User: How does this nanobody sit on its target, a bacterial archease domain-containing protein?

Target: MLKYKFLSHPADLKMRVWGKNQKELFINASRGMMAFLYSNCSKAGPLLKKPAKINLKAADIKALTVDWLSELLYLSDAKNICFDRFNFKKITAREIQAEVFGCPAKAQRDIKAVTYHGLEIKQTKTGWQAVILFDI

Starting nanobody: QVQLQESGGGLVQPGGSLRLSCAASGSNFTIRYMGWYRQDPGKGRELVALITSDGKTHYAGSVKGRFTISRDNAKNTVYLEMSSLKPEDTAVYYCNAFVLLTSGISRSFWGQGTQVTVSS

Computed backbone of the complex, before any changes:
């Protein structure tokens, strides 16, 4: 199963994401975002031992998706870390408690925001699917 | 608890100007970003402008060069200065803020919306 794919868009970054379940969908969305920002995330350096912690509550799954990626983007930019390992202690339609791990890295490209524009997230017969637009 | 209060909407002629304000009230939070979305009747909500906590801005292509987002850190307020308004800018404008609460929880908040109508 394809994990993510960047789609054509005239001005911004559009990404389709798949996962067998919600957790895999969120991991794959996170990795797609990081892959755009950093050209060689897993080769950037030794894995930092101390994780960043993310605790979120949201009104629905769409808000949770945007807020998760937005917090990850903020932390990645603020700390210069490419995140590539995600330990979800809790993940529901409305809440995430997670530890996120990565390597020091310098972003090769920029994402200014994760947006609600055209946001789709749905459960299908084969798993989960999303379409996410990033402002670049 | 964070509350967003929008103001500044109204009726304006094509080519006119308006200034929207959104004040964030409450305590025990840090703003990650704030911005404006708009929604036409029968359509989905569209991003208009964003400003991050470090002052970086972004604009939708349809408003670039005509709209300016700014912030007043002392008042926890963002502004959307809209100029050269067109009938196509008619919509309800919603303020959005993504915040980190002192409890360690991150959340989005939305205002109630303010109507902007551009008509001759």
């Amino acid at each position: 199963m394809l994990k993510y794919k960047f789609l054509s868009h005239p001005a911004d970054l559009k990404m389709r994401v798949w996962g067998k379940n919600q957790k895999e969908l969120f991991i794959n969305a996170s990795r797609g975002m990081m892959a755009f920002l950093y050209s060689n995330c897993s080769k950037a350096g030794p894995l930092l031992k101390k994780p960043a912690k993310i605790n979120l509550k949201a009104a629905d799954i769409k808000a949770l998706t945007v807020d998760w990626l937005s917090e990850l983007l903020y932390l990645s930019d603020a700390k210069n870390i490419c995140f590539d390992r995600f330990n979800f202690k809790k993940i529901t339609a409305r809440e995430i408690q997670a530890e996120v791990f990565g390597c020091p890295a310098k972003a090769q490209r920029d994402i200014k925001a994760v947006t609600y524009h055209g946001l789709e997230i749905k459960q299908t017969k084969t798993g989960w699917q999303a379409v996410i637009l990033f402002d670049i | 608890q964070v509350q967003l209060q929008e103001s500044g909407g109204g009726l304006v002629q094509p080519g006119g100007s308006l200034r929207l304000s959104c004040a964030a009230s409450g305590s025990n939070f840090t703003i990650r970003y704030m911005g404006w979305y708009r929604q036409d009747p029968g359509k989905g909500r569209e991003l208009v402008a964003l400003i991050t906590s470090d002052g970086k801005t972004h604009y939708a292509g349809s408003v670039k060069g005509r709209f300016t987002i700014s912030r007043d850190n002392a008042k926890n307020t963002v502004y959307l200065e809209m100029s050269s308004l067109k009938p196509e800018d008619t919509a309800v404008y919603y303020c959005n803020a993504f915040v980190l609460l002192t409890s360690g929880i991150s959340r989005s908040f939305w205002g109630q919306g303010t109507q902007v109508t551009v008509s001759s």

Model: The structures and outcomes I describe are computed predictions of the interface, not measurements. Numbering is sequential along each chain, without an antibody scheme.

The binder's Arg32 and Phe98 meet a helical target surface comprising Asp67, Ser70, Glu71 and Tyr74. CDR3 also runs along the target strand from Asn55 to Lys57. Binder His58 rests against target Lys112 and Asp135, while framework residues cover the target loop from Thr115 to His117.

User: What does F98Q do?

Model: It makes the design less likely to bind, by the model. In CDR3, Phe98 lies against target Asp67, Ser70 and Glu71. Glutamine yields no reliable pose, suggesting that this patch suits a broad ring despite its polarity.

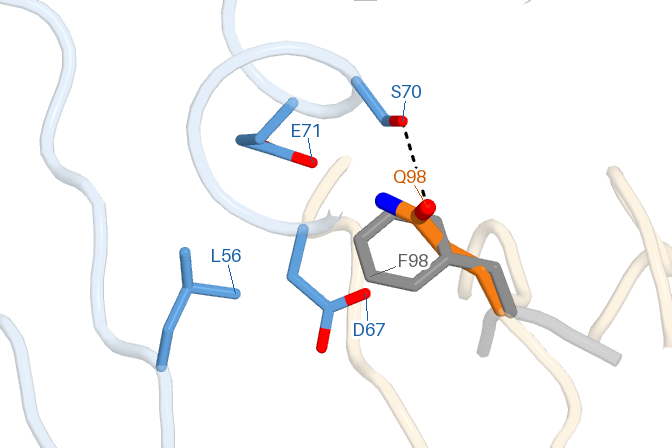
F98Q is shown near target Asp67, Ser70 and Glu71, with the old side chain gray, the new one orange and target residues blue. Each close-up shows one of several predicted models, with close polar atoms joined by dashes; the discussion ignores those that don't recur across predictions.

User: And G104T?

Model: A weaker binder is expected. Gly104 in CDR3 only grazes target Asn55, yet threonine leaves the docking uncertain. The loop may need glycine's flexibility.

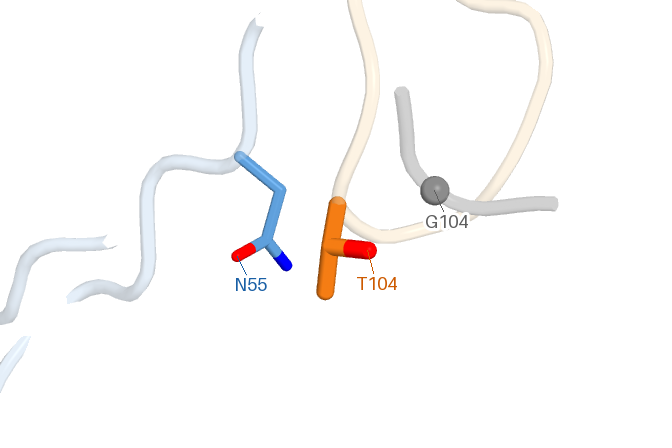
G104T is overlaid on the parent pose beside target Asn55.

User: What about R32D/H58R/F98H/S106M?

Model: By the model, binding is less likely. These substitutions remove the binder's salt bridge to target Glu71 and alter residues facing the helix, Lys112 and Leu56. No dependable pose emerges, and this round cannot separate their effects.

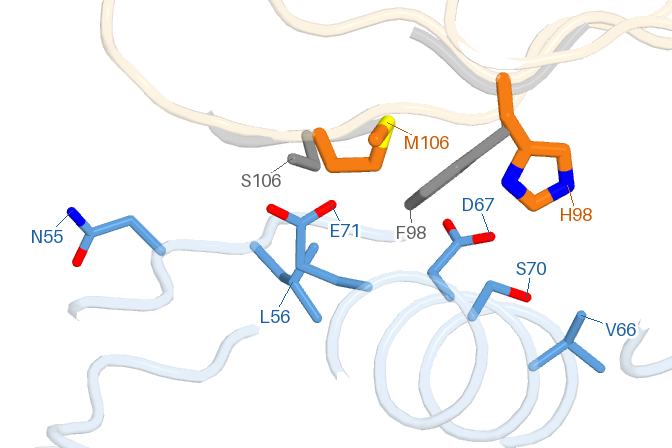
S106M and F98H are overlaid on the parent pose near target Asn55, Leu56, Asp67 and Glu71.

User: And R32D alone?

Model: It is expected to bind more weakly. Arg32 in CDR1 pairs with target Glu71 and leans on Tyr74. Aspartate gives no clear pose, plausibly because it is shorter and repels the glutamate.

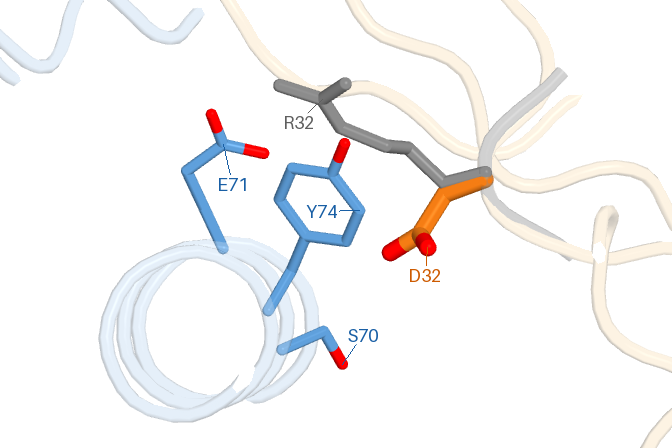
R32D is overlaid on the parent pose beside target Glu71 and Tyr74.

User: How does R32T/S106E fare?

Model: The model rates it less likely to bind and cannot place it reliably. Arginine is again lost, and glutamate in CDR3 brings negative charge near target Glu71. Either could matter.

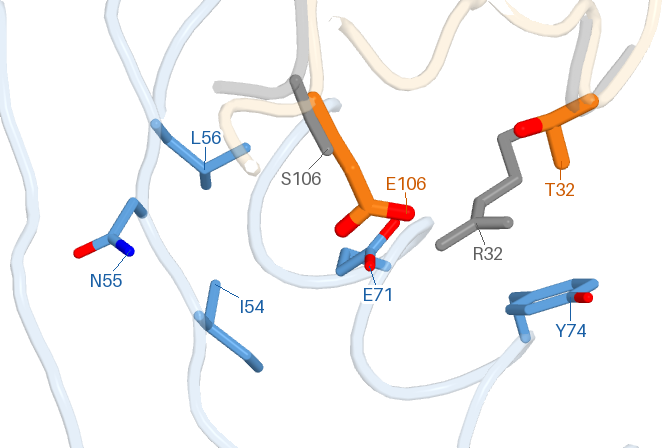
S106E and R32T are overlaid on the parent pose near target Asn55, Leu56, Glu71 and Tyr74.

User: What happens with R32H/K56R/F98Y/S108Y?

Model: The expectation is a weaker binder, with no settled pose. The binder's Lys56 only brushes target Asp77, but its Arg32 and Phe98 engage the helix, and its Ser108 hydrogen-bonds to target Asp67. Tyrosines might crowd that area, though no substitution is isolated.

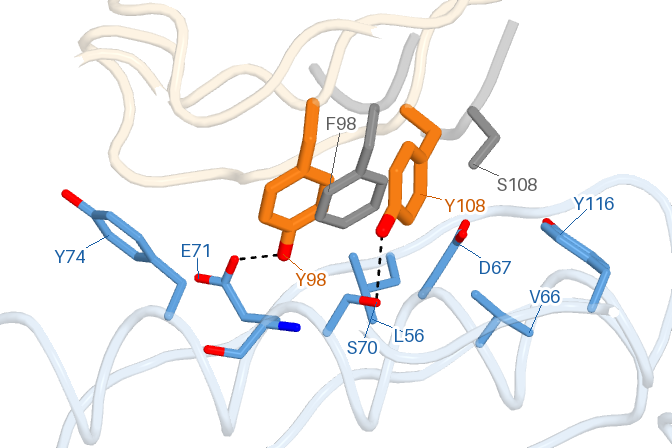
F98Y and S108Y appear near target Asp67, Ser70, Glu71 and Tyr116.

User: And L50R/F98N?

Model: This pair is less likely to bind, by the model. Leu50 in CDR2 hardly reaches target Ala113, while Phe98 covers part of the helix. The variant's placement is uncertain; losing the ring may hurt as in F98Q, but arginine could contribute.

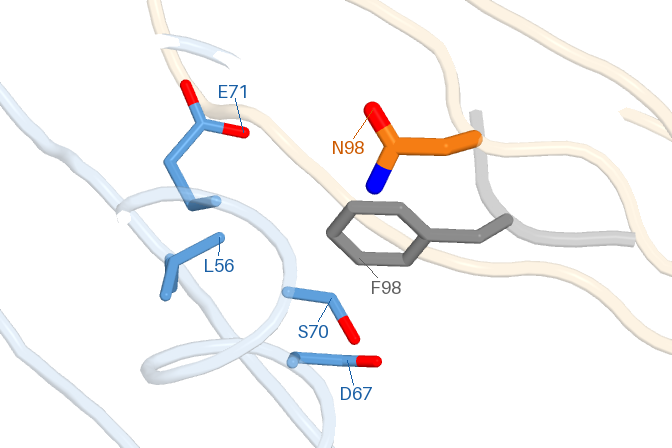
F98N appears beside target Leu56, Asp67, Ser70 and Glu71.

User: What does S106T do?

Model: It is expected to give a stronger binder, and becomes the parent sequence. Threonine keeps the backbone pairing with target Asn55, adds a hydrogen bond to that residue's backbone, and rests against Glu71 instead of Leu56. Its branched side chain may favor an extended CDR3 conformation.

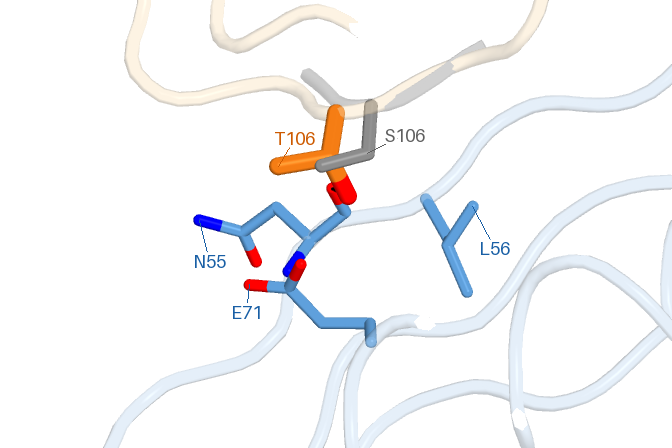
S106T appears beside target Asn55, Leu56 and Glu71.

User: How about R32S/H58F/I105P/S108G?

Model: The model makes it far less likely to bind than the parent sequence, with no trustworthy pose. The replaced side chains supply the salt bridge to target Glu71, hydrogen bonds to Asp135 and Asp67, and packing against Lys57. Any of these losses could contribute.

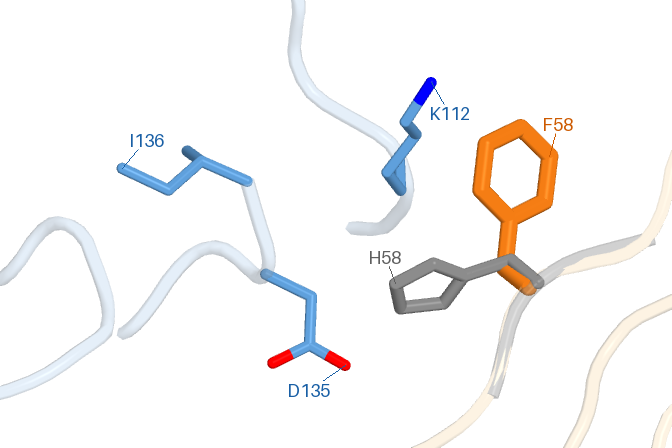
H58F is overlaid on the parent pose near target Lys112 and Asp135.

User: And H58W/T106Y?

Model: A much weaker binder is expected. In the parent sequence, His58 in CDR2 hydrogen-bonds to target Asp135, and Thr106 to target Asn55. Bulkier rings may not fit, but the unresolved docking leaves that unconfirmed.

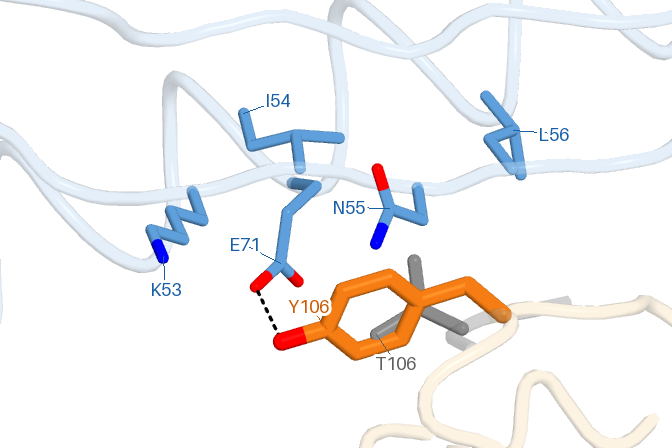
T106Y appears near target Asn55, Leu56 and Glu71.

User: What about Y33F?

Model: Binding becomes more likely, by the model, and the substitution is kept. Tyr33 in CDR1 only skims target Ser70, whereas phenylalanine settles against it, although binder Thr106 loses contact with target Glu71. Removing the hydroxyl may let the ring sit closer.

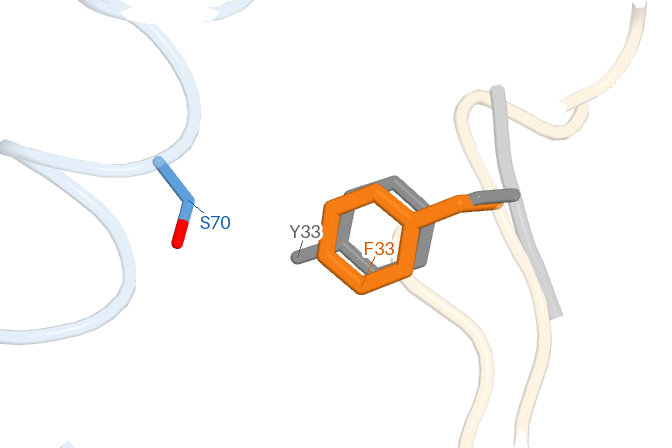
Y33F appears beside target Ser70.

User: What does R107Q change?

Model: It yields an expected stronger binder and carries forward. Both side chains at this CDR3 position lie against target Lys57, so the contacts do not explain the gain. Removing a positive charge beside lysine may ease repulsion.

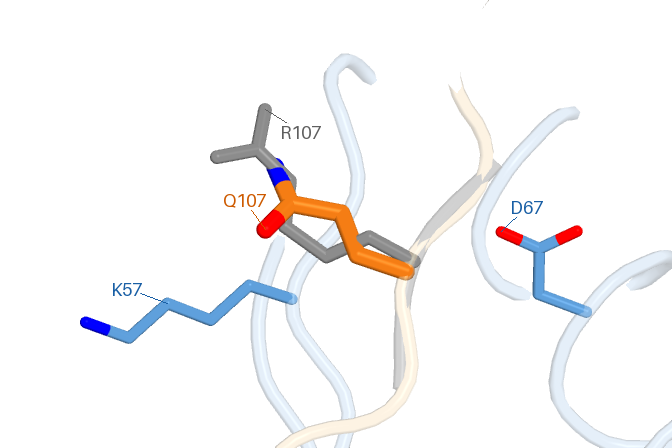
R107Q appears near target Lys57 and Asp67.

User: And S53D/T106S?

Model: This design is more likely to bind, by the model, and becomes the parent sequence. Ser53 in CDR2 has no steady partner, but aspartate touches and hydrogen-bonds to target Tyr74. Binder Ser106 keeps backbone pairing with target Asn55 and Lys57, trading the extra Asn55 bond for one to Glu71. Neither substitution can take sole credit.

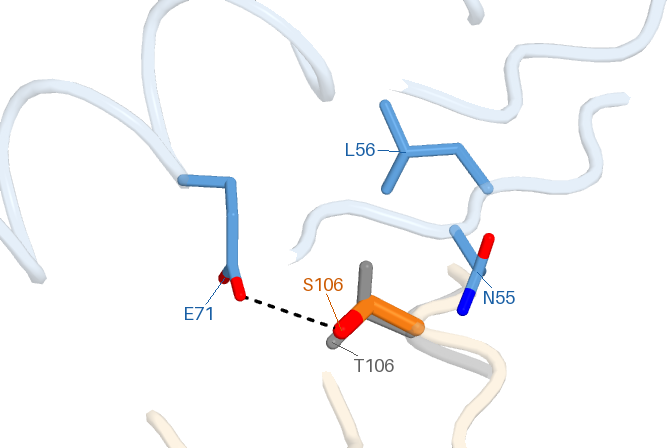
T106S appears beside target Asn55, Leu56 and Glu71.

User: How does N28I/T52L/D53H/S106T fare?

Model: It is expected to be a stronger binder, and all four are kept. Binder positions 28 and 52 make no lasting target contact before or after. His53 stays against target Tyr74 without the hydrogen bond, while Thr106 swaps the bond to target Glu71 for packing against Leu56. These contacts do not clearly explain the gain.

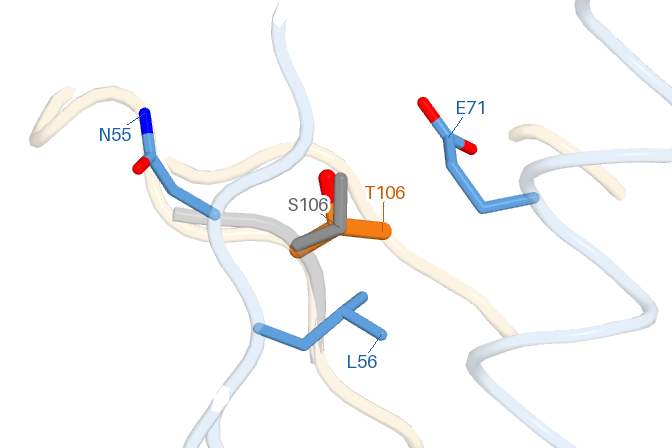
S106T is shown with target Asn55, Leu56 and Glu71.

User: What about R32M?

Model: By the model, it is far less likely to bind. Methionine is long but cannot form arginine's salt bridge with target Glu71, and no convincing pose remains. The positive charge probably matters.

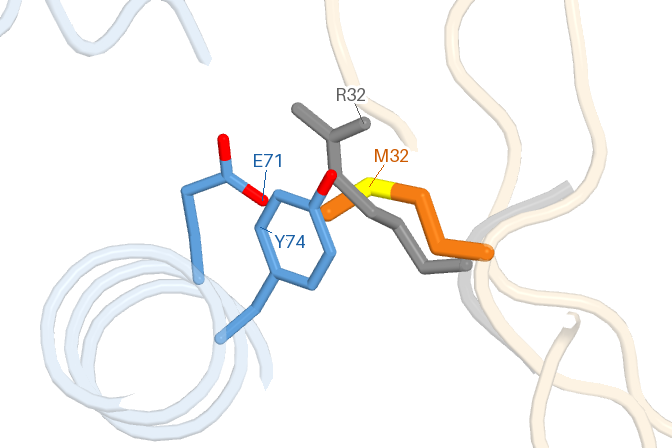
R32M is overlaid on the parent pose beside target Glu71 and Tyr74.

User: And F33I?

Model: The result is an expected much weaker binder. Isoleucine loses the contact with target Ser70. Binder His58 also lets go of target Asp135, and Thr106 leaves target Leu56 while regaining a bond to Asn55. A flat ring may help seat the wider interface.

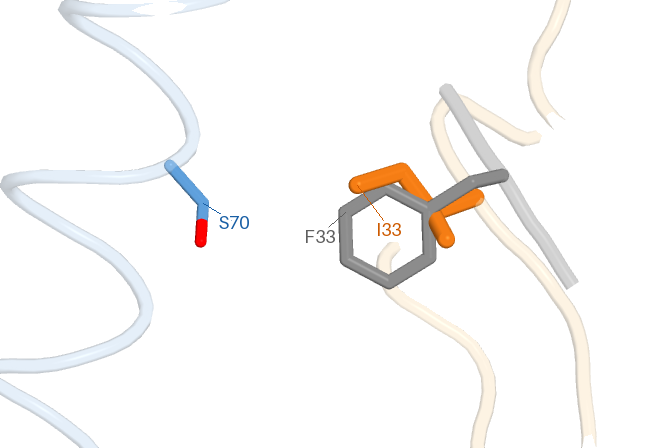
F33I appears beside target Ser70.

User: Which design is best overall?

Model: The round 14 design, N28I/Y33F/T52L/S53H/S106T/R107Q relative to the start, is expected to be a far stronger binder than the original.

Its sequence: QVQLQESGGGLVQPGGSLRLSCAASGSIFTIRFMGWYRQDPGKGRELVALILHDGKTHYAGSVKGRFTISRDNAKNTVYLEMSSLKPEDTAVYYCNAFVLLTSGITQSFWGQGTQVTVSS

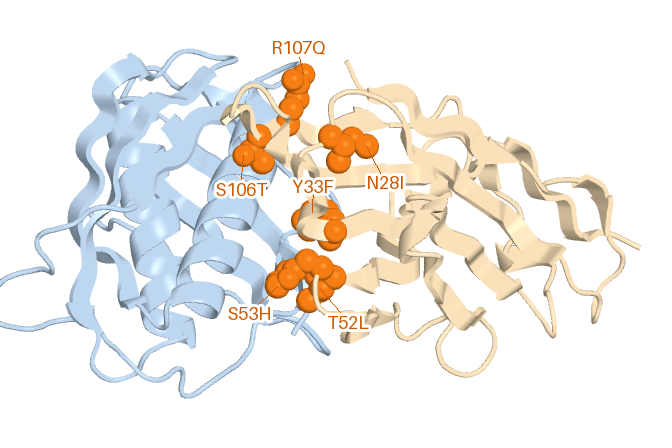
The final complex shows the target in pale blue and the binder in pale orange, with side chains that differ from the start as orange spheres.

User: What does this target want from a binder?

Model: Against the target helix, the predictions favor arginine at binder position 32 for Glu71, phenylalanines at 33 and 98, and a small hydrogen-bonding serine at 108 for Asp67. A side chain at 53 that reaches target Tyr74 accompanies gains, though only in combinations.

Along the target strand, they favor glycine at 104, serine or threonine at 106, and neutral glutamine over arginine at 107. The best design also retains Ile105 against target Leu56 and Lys57, His58 against target Asp135, and the aromatic Tyr37 and Trp110 against target Tyr116, none tested alone.

They disfavor removing the charge at 32 or the rings at 33 and 98. Bulky replacements at 58, 106 and 108 also look unfavorable, but that evidence comes only from combined substitutions.